# Antibody variants against an excisionase-family DNA-binding protein

The target is a DNA binding domain-containing protein of the excisionase family from Pseudonocardiaceae, or possibly one domain of it.

Target sequence: MTAPSHRTTAPQQDPPSRLYTPAEAADILTVRESWLRRQAGQRRIPCTFLGKHLRFSDADIQQIIAAGSRPTSGRRRTRRR

Starting antibody Fv, with heavy (H:) and light (L:) chains each numbered sequentially: VH: QVQLLESGAVLARPGTSVKISCKASGFTFDKGVIHWVKQRPGQGLEWIGGNSPGINRAMYDPKFQGRVTITADTSTSTVFMELSSLRSEDTAVYYCARLEHRSFAYWGQGTLVTVSS VL: DIQMTQSPSSLSASVGDRVTITCKASQDIDDLLSWYQQKPEKAPKSLIYYADKLADGVPSRFSGSGSGTDYTLTISSLQPEDFATYYCLQSFQLPLTFGGGTKVEIK

A model of the two together, with the target as the first chain:
Amino acid sequence: MTAPSHRTTAPQQDPPSRLYTPAEAADILTVRESWLRRQAGQRRIPCTFLGKHLRFSDADIQQIIAAGSRPTSGRRRTRRR
Amino acid sequence: QVQLLESGAVLARPGTSVKISCKASGFTFDKGVIHWVKQRPGQGLEWIGGNSPGINRAMYDPKFQGRVTITADTSTSTVFMELSSLRSEDTAVYYCARLEHRSFAYWGQGTLVTVSS
Amino acid sequence: DIQMTQSPSSLSASVGDRVTITCKASQDIDDLLSWYQQKPEKAPKSLIYYADKLADGVPSRFSGSGSGTDYTLTISSLQPEDFATYYCLQSFQLPLTFGGGTKVEIK
Repeated sequence: MTAPSHRTTAPQQDPPSRLYTPAEAADILTVRESWLRRQAGQRRIPCTFLGKHLRFSDADIQQIIAAGSRPTSGRRRTRRR
Repeated sequence: QVQLLESGAVLARPGTSVKISCKASGFTFDKGVIHWVKQRPGQGLEWIGGNSPGINRAMYDPKFQGRVTITADTSTSTVFMELSSLRSEDTAVYYCARLEHRSFAYWGQGTLVTVSS
Repeated sequence: DIQMTQSPSSLSASVGDRVTITCKASQDIDDLLSWYQQKPEKAPKSLIYYADKLADGVPSRFSGSGSGTDYTLTISSLQPEDFATYYCLQSFQLPLTFGGGTKVEIK
């Protein structure tokens, strides 16, 4: 897998902190919700499922932030968010 | 329901610091994203930065980076903004606002900070 | 930084008039555009989010439209309580940036 694990195989009943909806995570991450959903569906970012519902844990969001922390100097931006 | 209550007006001298607060209620604080917006007298709105308390992350407009610190205290559901090395152009009303659906859905009442010699 | 050019900076109108206010972004902002109303000495109030979605409790005479770089706020029949200053905001990328504002005054 070229990206962090983005789905758990079992629902978490009592996560250690918080689970965020895609809308909530998009506000935290400063991205469009549809982009976030697409990245999760393509397994390019970590995510957590509560049953069938897509969610993001604190750890998922931290990993998304860390993966996006790249030098921007001299780099032409690409749309991969 | 959702309420953002800011701290009272502040009179400060140039070169000092001010720390103002935004107490939140009516939503799960750790899921919120709280931002600060500046408005000088008779002027428009200017974004300063924000804080996502649940992941302990702050973000800033580069124009304020180095002079502003935005923190959160989960135990009191409060976000703080500290502005240092105050100048006359820092005289403004400072609003906190909650980001929801990529917009500022809820606003505090504003805190007037006056910087005078 | 994304520049938001809001026009006009002010306008005079009568109760019952249709009012349009525009914001132009210096680049495509993918409908991540919101509108706010502010009355003197009051906090701003959310009107429109996602370019065209009406915020809770906002009268249906307010509407938003546009896409890409060009966005419009329309008040279909101006009421006495609508005399205020209006701002757009792009939330596509940091730093978040507001338009310069449009003051709507009584004629």

All structures and effects here come from computer prediction, and none has been measured.

## The loops facing target Arg32 and Arg18

Carrying L:Asp30→Trp, the binder is predicted to bind less well than the starting sequence, which is our working design. L:Asp30, in CDR-L1, hydrogen-bonds through its backbone to target Arg32. The variant has no reliable bound structure, so its contacts cannot be read. A bulky indole may be a poor substitute for a small acid beside an arginine.

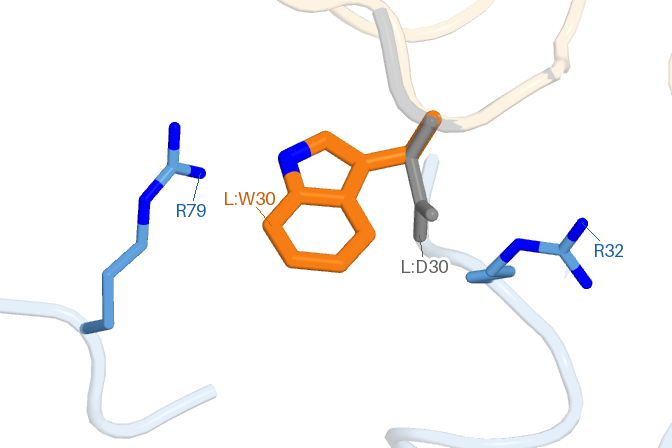
L:Asp30→Trp laid onto the earlier pose near target Arg32 and Arg79, with the old side chain gray, the new one orange and target residues blue. Each close-up shows one of several predicted models, with close polar atoms joined by dashes; the text counts only contacts that most of the models share.

Judged against the working design, the H:Gly54→Tyr variant has a looser predicted hold on the target. The backbone of this CDR-H2 glycine hydrogen-bonds to target Arg18, whereas the tyrosine variant cannot be placed with confidence. Glycine needs little room and permits unusual backbone angles, and either property could matter here.

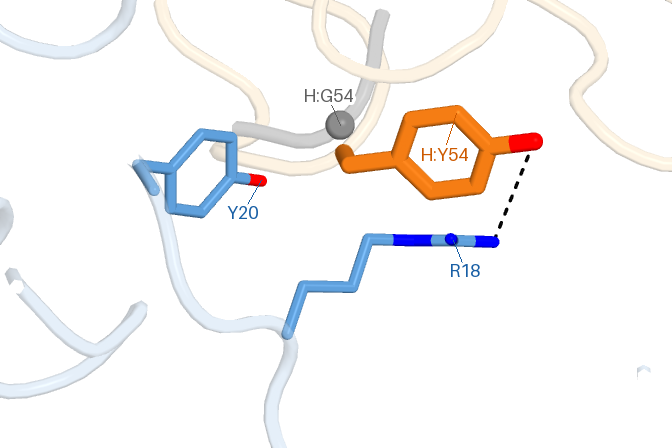
H:Gly54→Tyr with target Arg18 and Tyr20.

With H:Asp30→Gln/H:Gly54→Gln, binding is expected to fall sharply. H:Asp30, in CDR-H1, lies against target Arg18 and forms a salt bridge with it, while its backbone hydrogen-bonds to target Tyr20. No dependable complex emerges. Glutamine removes the charge at one position and adds bulk at the other, so either mutation could be responsible.

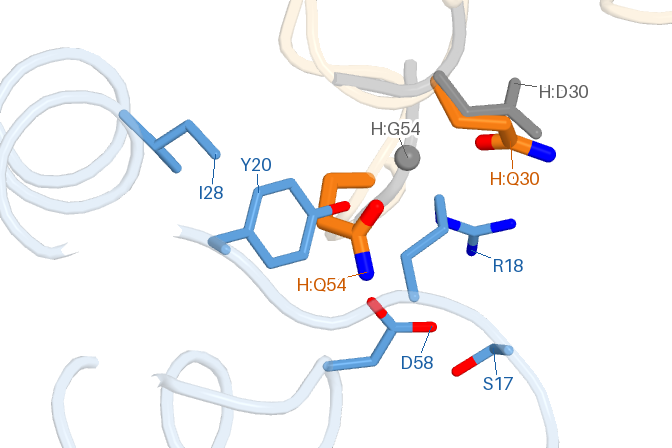
H:Asp30→Gln/H:Gly54→Gln laid onto the earlier pose near target Arg18, Tyr20 and Asp58.

## Around target Asp27, Ile28 and Thr30

In this model, H:Leu99→Phe/L:Leu94→Tyr appears to leave the binder worse at binding. H:Leu99 in CDR-H3 rests against target Asp27, and L:Leu94 in CDR-L3 against target Thr30. With both replaced, the binding geometry becomes uncertain. Rigid aromatic rings may not fit where the leucines do, although the pair does not reveal which site objects.

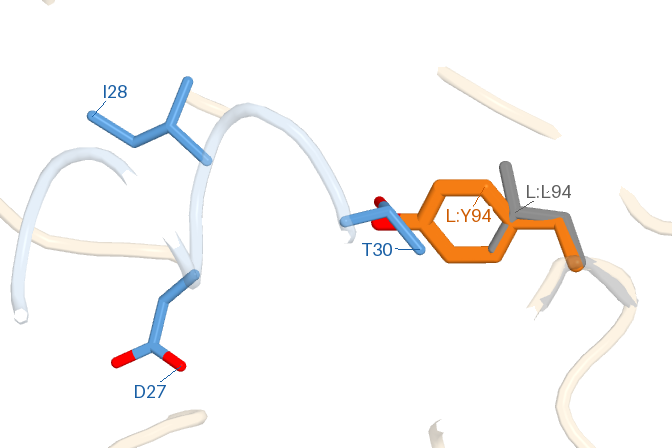
L:Leu94→Tyr laid onto the earlier pose near target Asp27, Ile28 and Thr30.

In silico, H:Val33→Leu should lower affinity greatly. This CDR-H1 valine nestles against Asp27 and Ile28 on a target helix, and the leucine variant finds no convincing placement. Leucine is also hydrophobic, but is one carbon larger and branches farther from the backbone. The loss therefore suggests a close requirement for size and shape.

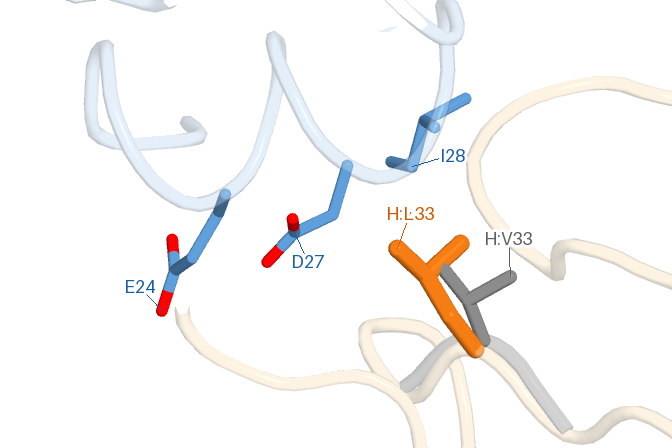
H:Val33→Leu laid onto the earlier pose near target Glu24, Asp27 and Ile28.

Carrying L:Asp31→Lys, the binder is predicted to bind about as well as the working design. The aspartate only grazes target Arg32, and the lysine makes no lasting contact. The binder shifts, and H:Arg57 gains a hydrogen bond to the backbone of target Ile28. Tolerance of a charge reversal suggests that this position is peripheral. The mutation is not kept.

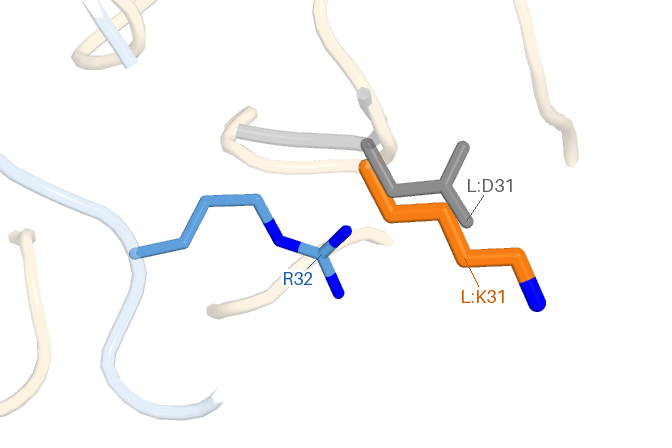
L:Asp31→Lys with target Arg32.

Judged against the working design, H:Arg102→Thr/L:Leu94→Asn gives a much looser predicted hold. H:Arg102, in CDR-H3, engages target Asp27 through a salt bridge and hydrogen bonds involving both backbones, and it leans on target Thr30 as L:Leu94 does. The variant yields no trustworthy complex. Threonine lacks arginine's reach and charge, a plausible cause, but replacing the leucine with a polar residue may also contribute.

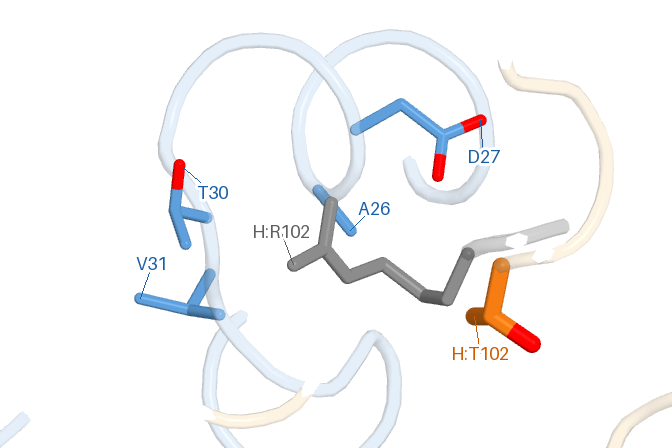
H:Arg102→Thr laid onto the earlier pose near target Ala26, Asp27, Thr30 and Val31.

Once L:Phe92→Asp/L:Gln93→His is introduced, binding is expected to stay roughly level. Both original CDR-L3 residues merely brush target Thr30. The new aspartate just reaches target Arg77, the histidine has no stable partner, and H:Arg102 loses its hydrogen bond to the backbone of target Asp27. Exchanging such marginal contacts seems to matter little, and the working design stays as it is.

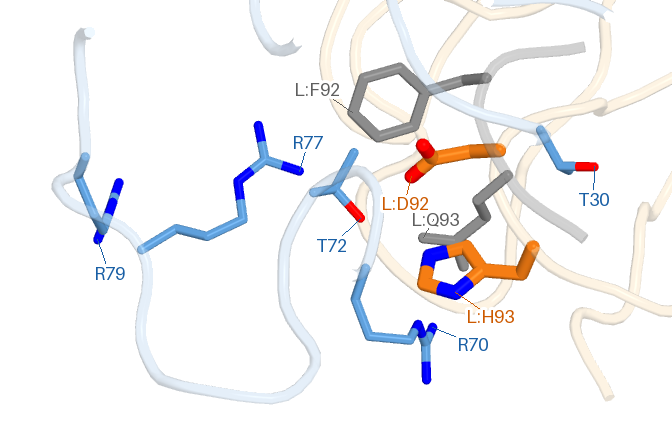
L:Phe92→Asp/L:Gln93→His with target Thr30, Arg70 and Arg77.

## The heavy chain along the target helices

In this model, H:Ser52→Ile appears to weaken binding. The CDR-H2 serine sits against target Ile28, so a hydrophobic replacement looks reasonable on chemistry alone. Yet the variant has no well-defined bound position. The gap may admit only a small side chain, or the loop may depend on the serine hydroxyl.

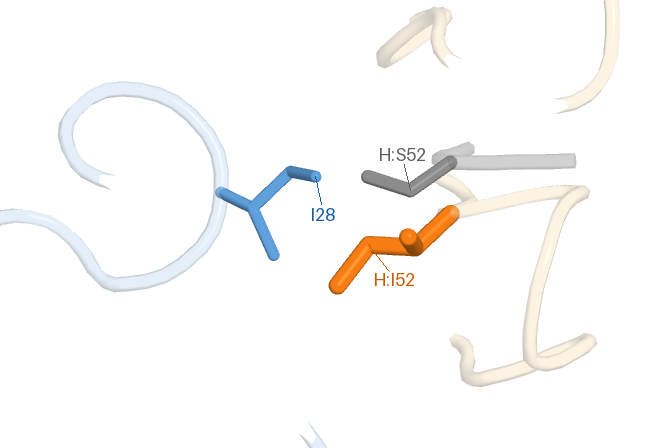
H:Ser52→Ile with target Ile28.

In silico, H:Arg57→Tyr/H:His101→Arg should raise affinity. In CDR-H2, tyrosine takes over arginine's contact with target Ile65. In CDR-H3, the new arginine preserves the hydrogen bond from its own backbone to target Asp27. The binder repositions, moving H:Ile55 away from target Ile61 and against target Asp58.

An aromatic face may suit the hydrophobic Ile65 better, and extra positive charge may suit the surroundings of Asp27, though no new salt bridge appears. Neither mutation can be credited alone, and both enter the working design.

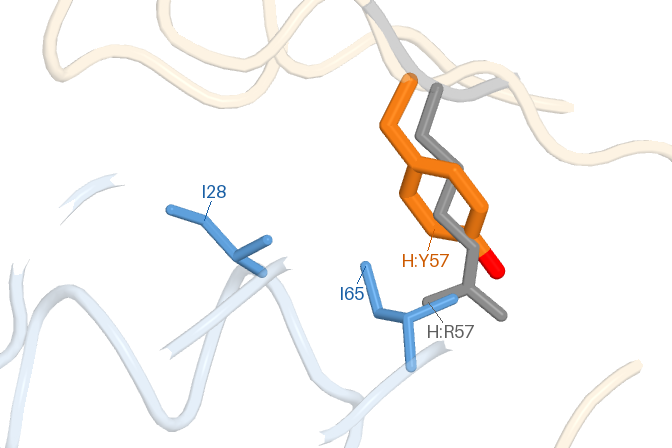
H:Arg57→Tyr with target Ile28 and Ile65.

Carrying H:Val33→His/H:Gly54→Asp, the binder is predicted to be severely impaired relative to the updated working design. The valine normally touches target Asp27 and Ile28, and the glycine backbone bonds to target Arg18, but this variant cannot be positioned reliably. Both mutations add bulk where larger residues have already fared poorly. Crowding could outweigh any attraction between the new aspartate and Arg18.

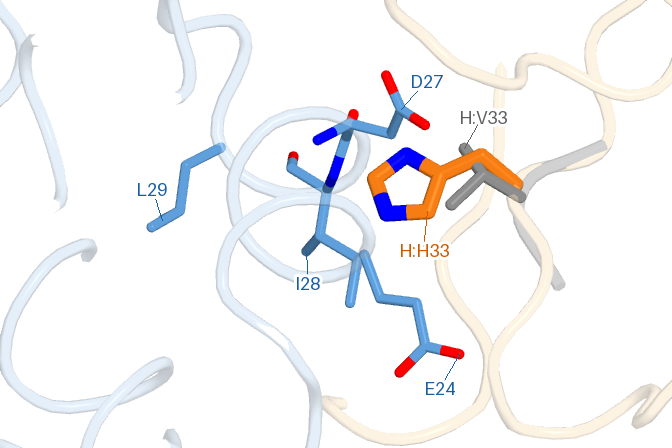
H:Val33→His laid onto the earlier pose near target Glu24, Asp27 and Ile28.

Judged against the working design, the H:Leu99→Ala variant has a firmer predicted hold. Alanine still touches target Asp27, but the binder settles differently. H:Arg102 now lies against target Ala26, and trades its hydrogen bond to the backbone of target Asp27 for one to the backbone of target Val31.

Trimming the leucine may give CDR-H3 room to seat better, which would also fit the loss seen with the phenylalanine-containing pair. A mutation can apparently help through a neighbour's contacts. H:Ala99 joins the working design.

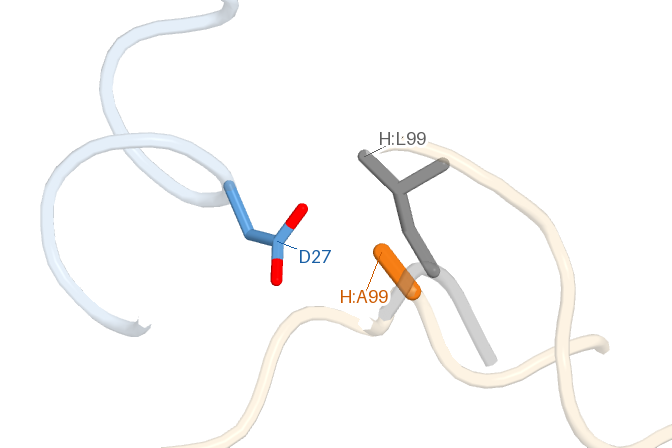
H:Leu99→Ala with target Asp27.

## CDR-L1 and CDR-H1 at the charged patches

With L:Asp30→Ile, binding is expected to drop far below that of the working design. The aspartate's backbone bonds to target Arg32, and with isoleucine the complex is too uncertain to interpret. Isoleucine has a backbone too, so the side chain probably matters, either by offering negative charge or by shaping the loop. The earlier tryptophan result fits both readings.

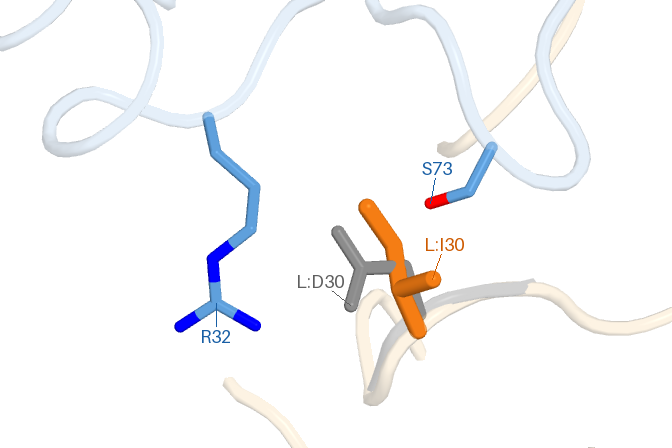
L:Asp30→Ile laid onto the earlier pose near target Arg32 and Ser73.

In this model, H:Asp30→Pro/L:Asp31→Asn appears to leave the binder far worse at binding. H:Asp30 provides a salt bridge to target Arg18 and a backbone hydrogen bond to target Tyr20, while L:Asp31 only skims target Arg32. No credible arrangement emerges. Proline, which removes the charge and constrains the backbone, is the likelier cause because L:Asp31 tolerated lysine, but it is not tested alone.

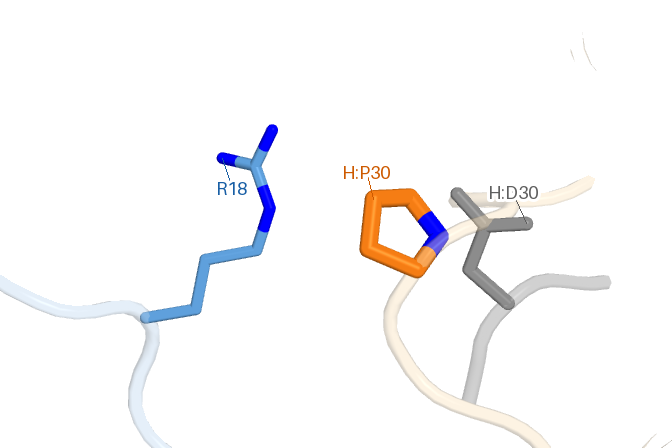
H:Asp30→Pro with target Arg18.

In silico, H:Lys31→His should increase affinity. The CDR-H1 lysine lies against target Tyr20 and Glu24, with a salt bridge to Glu24 and a hydrogen bond to the backbone of target Leu19. Histidine stays against Tyr20 and Glu24 and hydrogen-bonds to Glu24, giving up both the salt bridge and the Leu19 bond.

The contacts alone do not explain the gain. Perhaps a compact ring fits beside Tyr20 better than a flexible, charged chain does. The working design now includes H:His31.

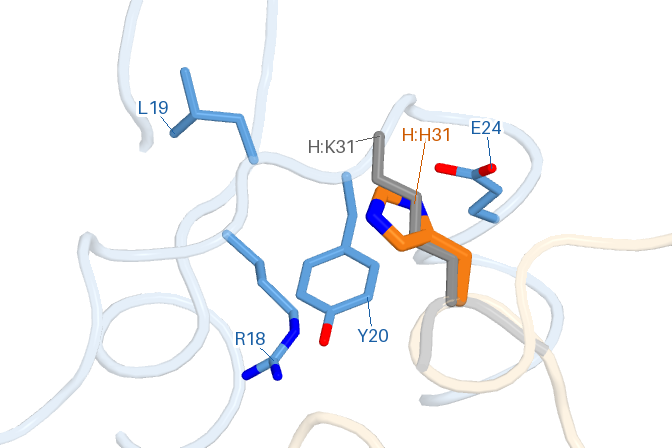
H:Lys31→His with target Arg18, Leu19, Tyr20 and Glu24.

Carrying H:Gly54→Val/L:Asp30→Thr, the binder is predicted to bind much more weakly. In the current working design, H:Gly54 only lightly touches target Arg18 and Tyr20, while L:Asp30 has a salt bridge to target Arg32 alongside its backbone bond. The variant's placement is unreliable. Losing the acid and filling the space beside the glycine could each hurt, consistent with the earlier single mutations at these sites.

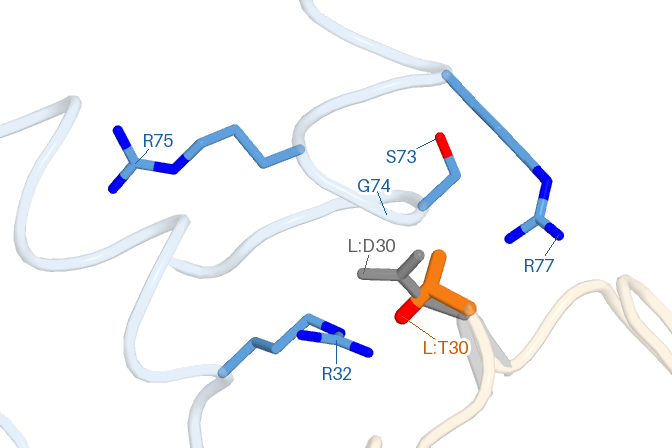
L:Asp30→Thr laid onto the earlier pose near target Arg32, Ser73 and Arg77.

## Side chains against target Ile65, Arg32 and Asp27

Judged against the working design, H:Tyr57→His/L:Tyr50→Lys has a far looser predicted hold. Histidine retains the contact with target Ile65, but the CDR-L2 lysine has no consistent partner, whereas L:Tyr50 lies against target Arg32. The binder shifts, and H:Met59 loses contact with target Thr30. An aromatic ring complements arginine, while lysine would tend to repel it. The smaller ring at H:57 may also share the blame.

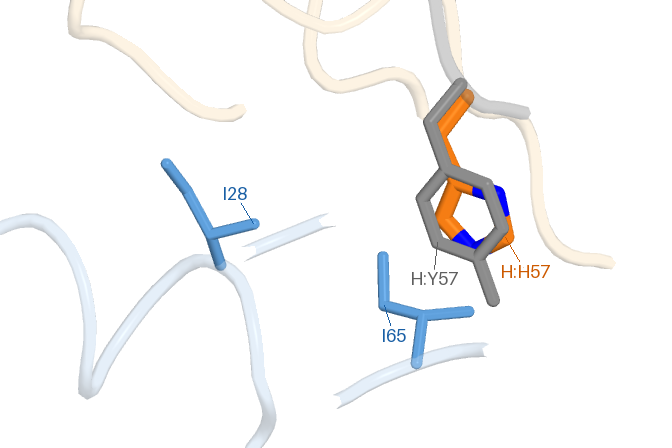
H:Tyr57→His with target Ile28 and Ile65.

Once H:Glu100→Asp is introduced, binding is expected to decrease. This CDR-H3 glutamate has only glancing contact with target Asp27, but the aspartate places its negative charge close to that acid. Repulsion is the likely cost, since the longer glutamate may be able to turn its carboxylate away. The mutation is not kept.

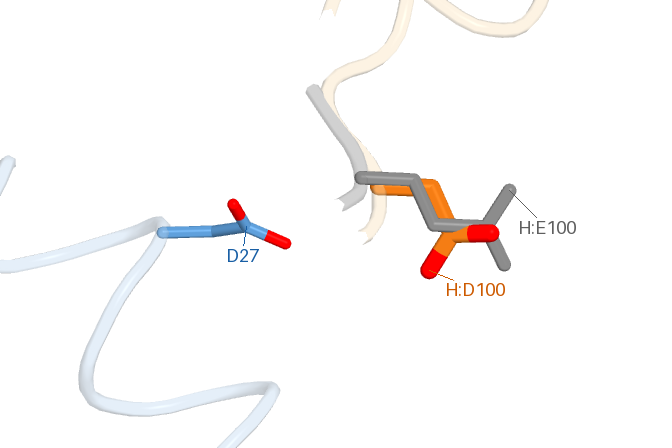
H:Glu100→Asp with target Asp27.

## What this target wants from a binder

The best design carries H:Lys31→His/H:Arg57→Tyr/H:Leu99→Ala/H:His101→Arg and an unchanged light chain. It is predicted to bind far better than the start, with a confidently modelled interface.

Final sequence: VH: QVQLLESGAVLARPGTSVKISCKASGFTFDHGVIHWVKQRPGQGLEWIGGNSPGINYAMYDPKFQGRVTITADTSTSTVFMELSSLRSEDTAVYYCARAERRSFAYWGQGTLVTVSS VL: DIQMTQSPSSLSASVGDRVTITCKASQDIDDLLSWYQQKPEKAPKSLIYYADKLADGVPSRFSGSGSGTDYTLTISSLQPEDFATYYCLQSFQLPLTFGGGTKVEIK

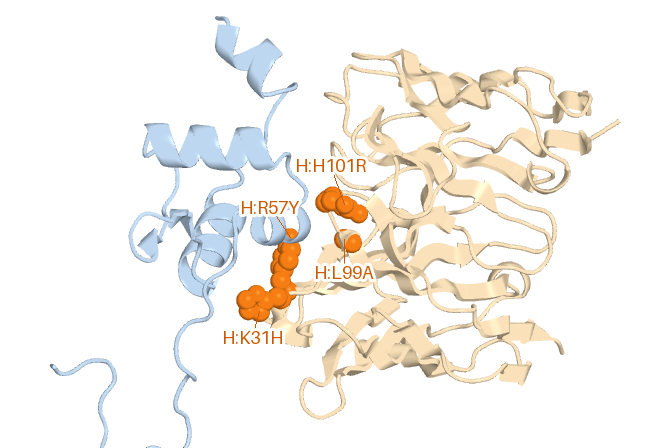
The whole final complex, with the target pale blue, the binder pale orange and side chains that differ from the start shown as orange spheres.

At the centre, the predictions favor a close fit to target Asp27 and Ile28, using compact residues at H:Val33, H:Ser52 and H:Ala99. Long, positive H:Arg102 pairs with Asp27 and reaches target Ala26, Thr30 and Val31, while the backbone of H:Arg101 also bonds to Asp27.

On the flanks, they favor acids facing the target's arginines: H:Asp30 at Arg18 and L:Asp30 at Arg32, where L:Leu32 and L:Tyr50 add nonpolar surface. A polar ring, H:His31, suits target Tyr20 and Glu24. Hydrophobic or aromatic side chains cover much of the rest, with H:Ile55 against target Tyr20, Ile28, Asp58 and Ile61, H:Tyr57 against Ile65, and H:Met59 and L:Leu94 against Thr30. Several of these preferences rest on paired mutations or modelled contacts alone.

The predictions argue against enlarging H:Val33, H:Ser52 or H:Gly54, removing either flanking aspartate, putting lysine in place of L:Tyr50, or bringing negative charge close to target Asp27. L:Asp31, L:Phe92 and L:Gln93 appear more tolerant, though changing them brings no predicted gain.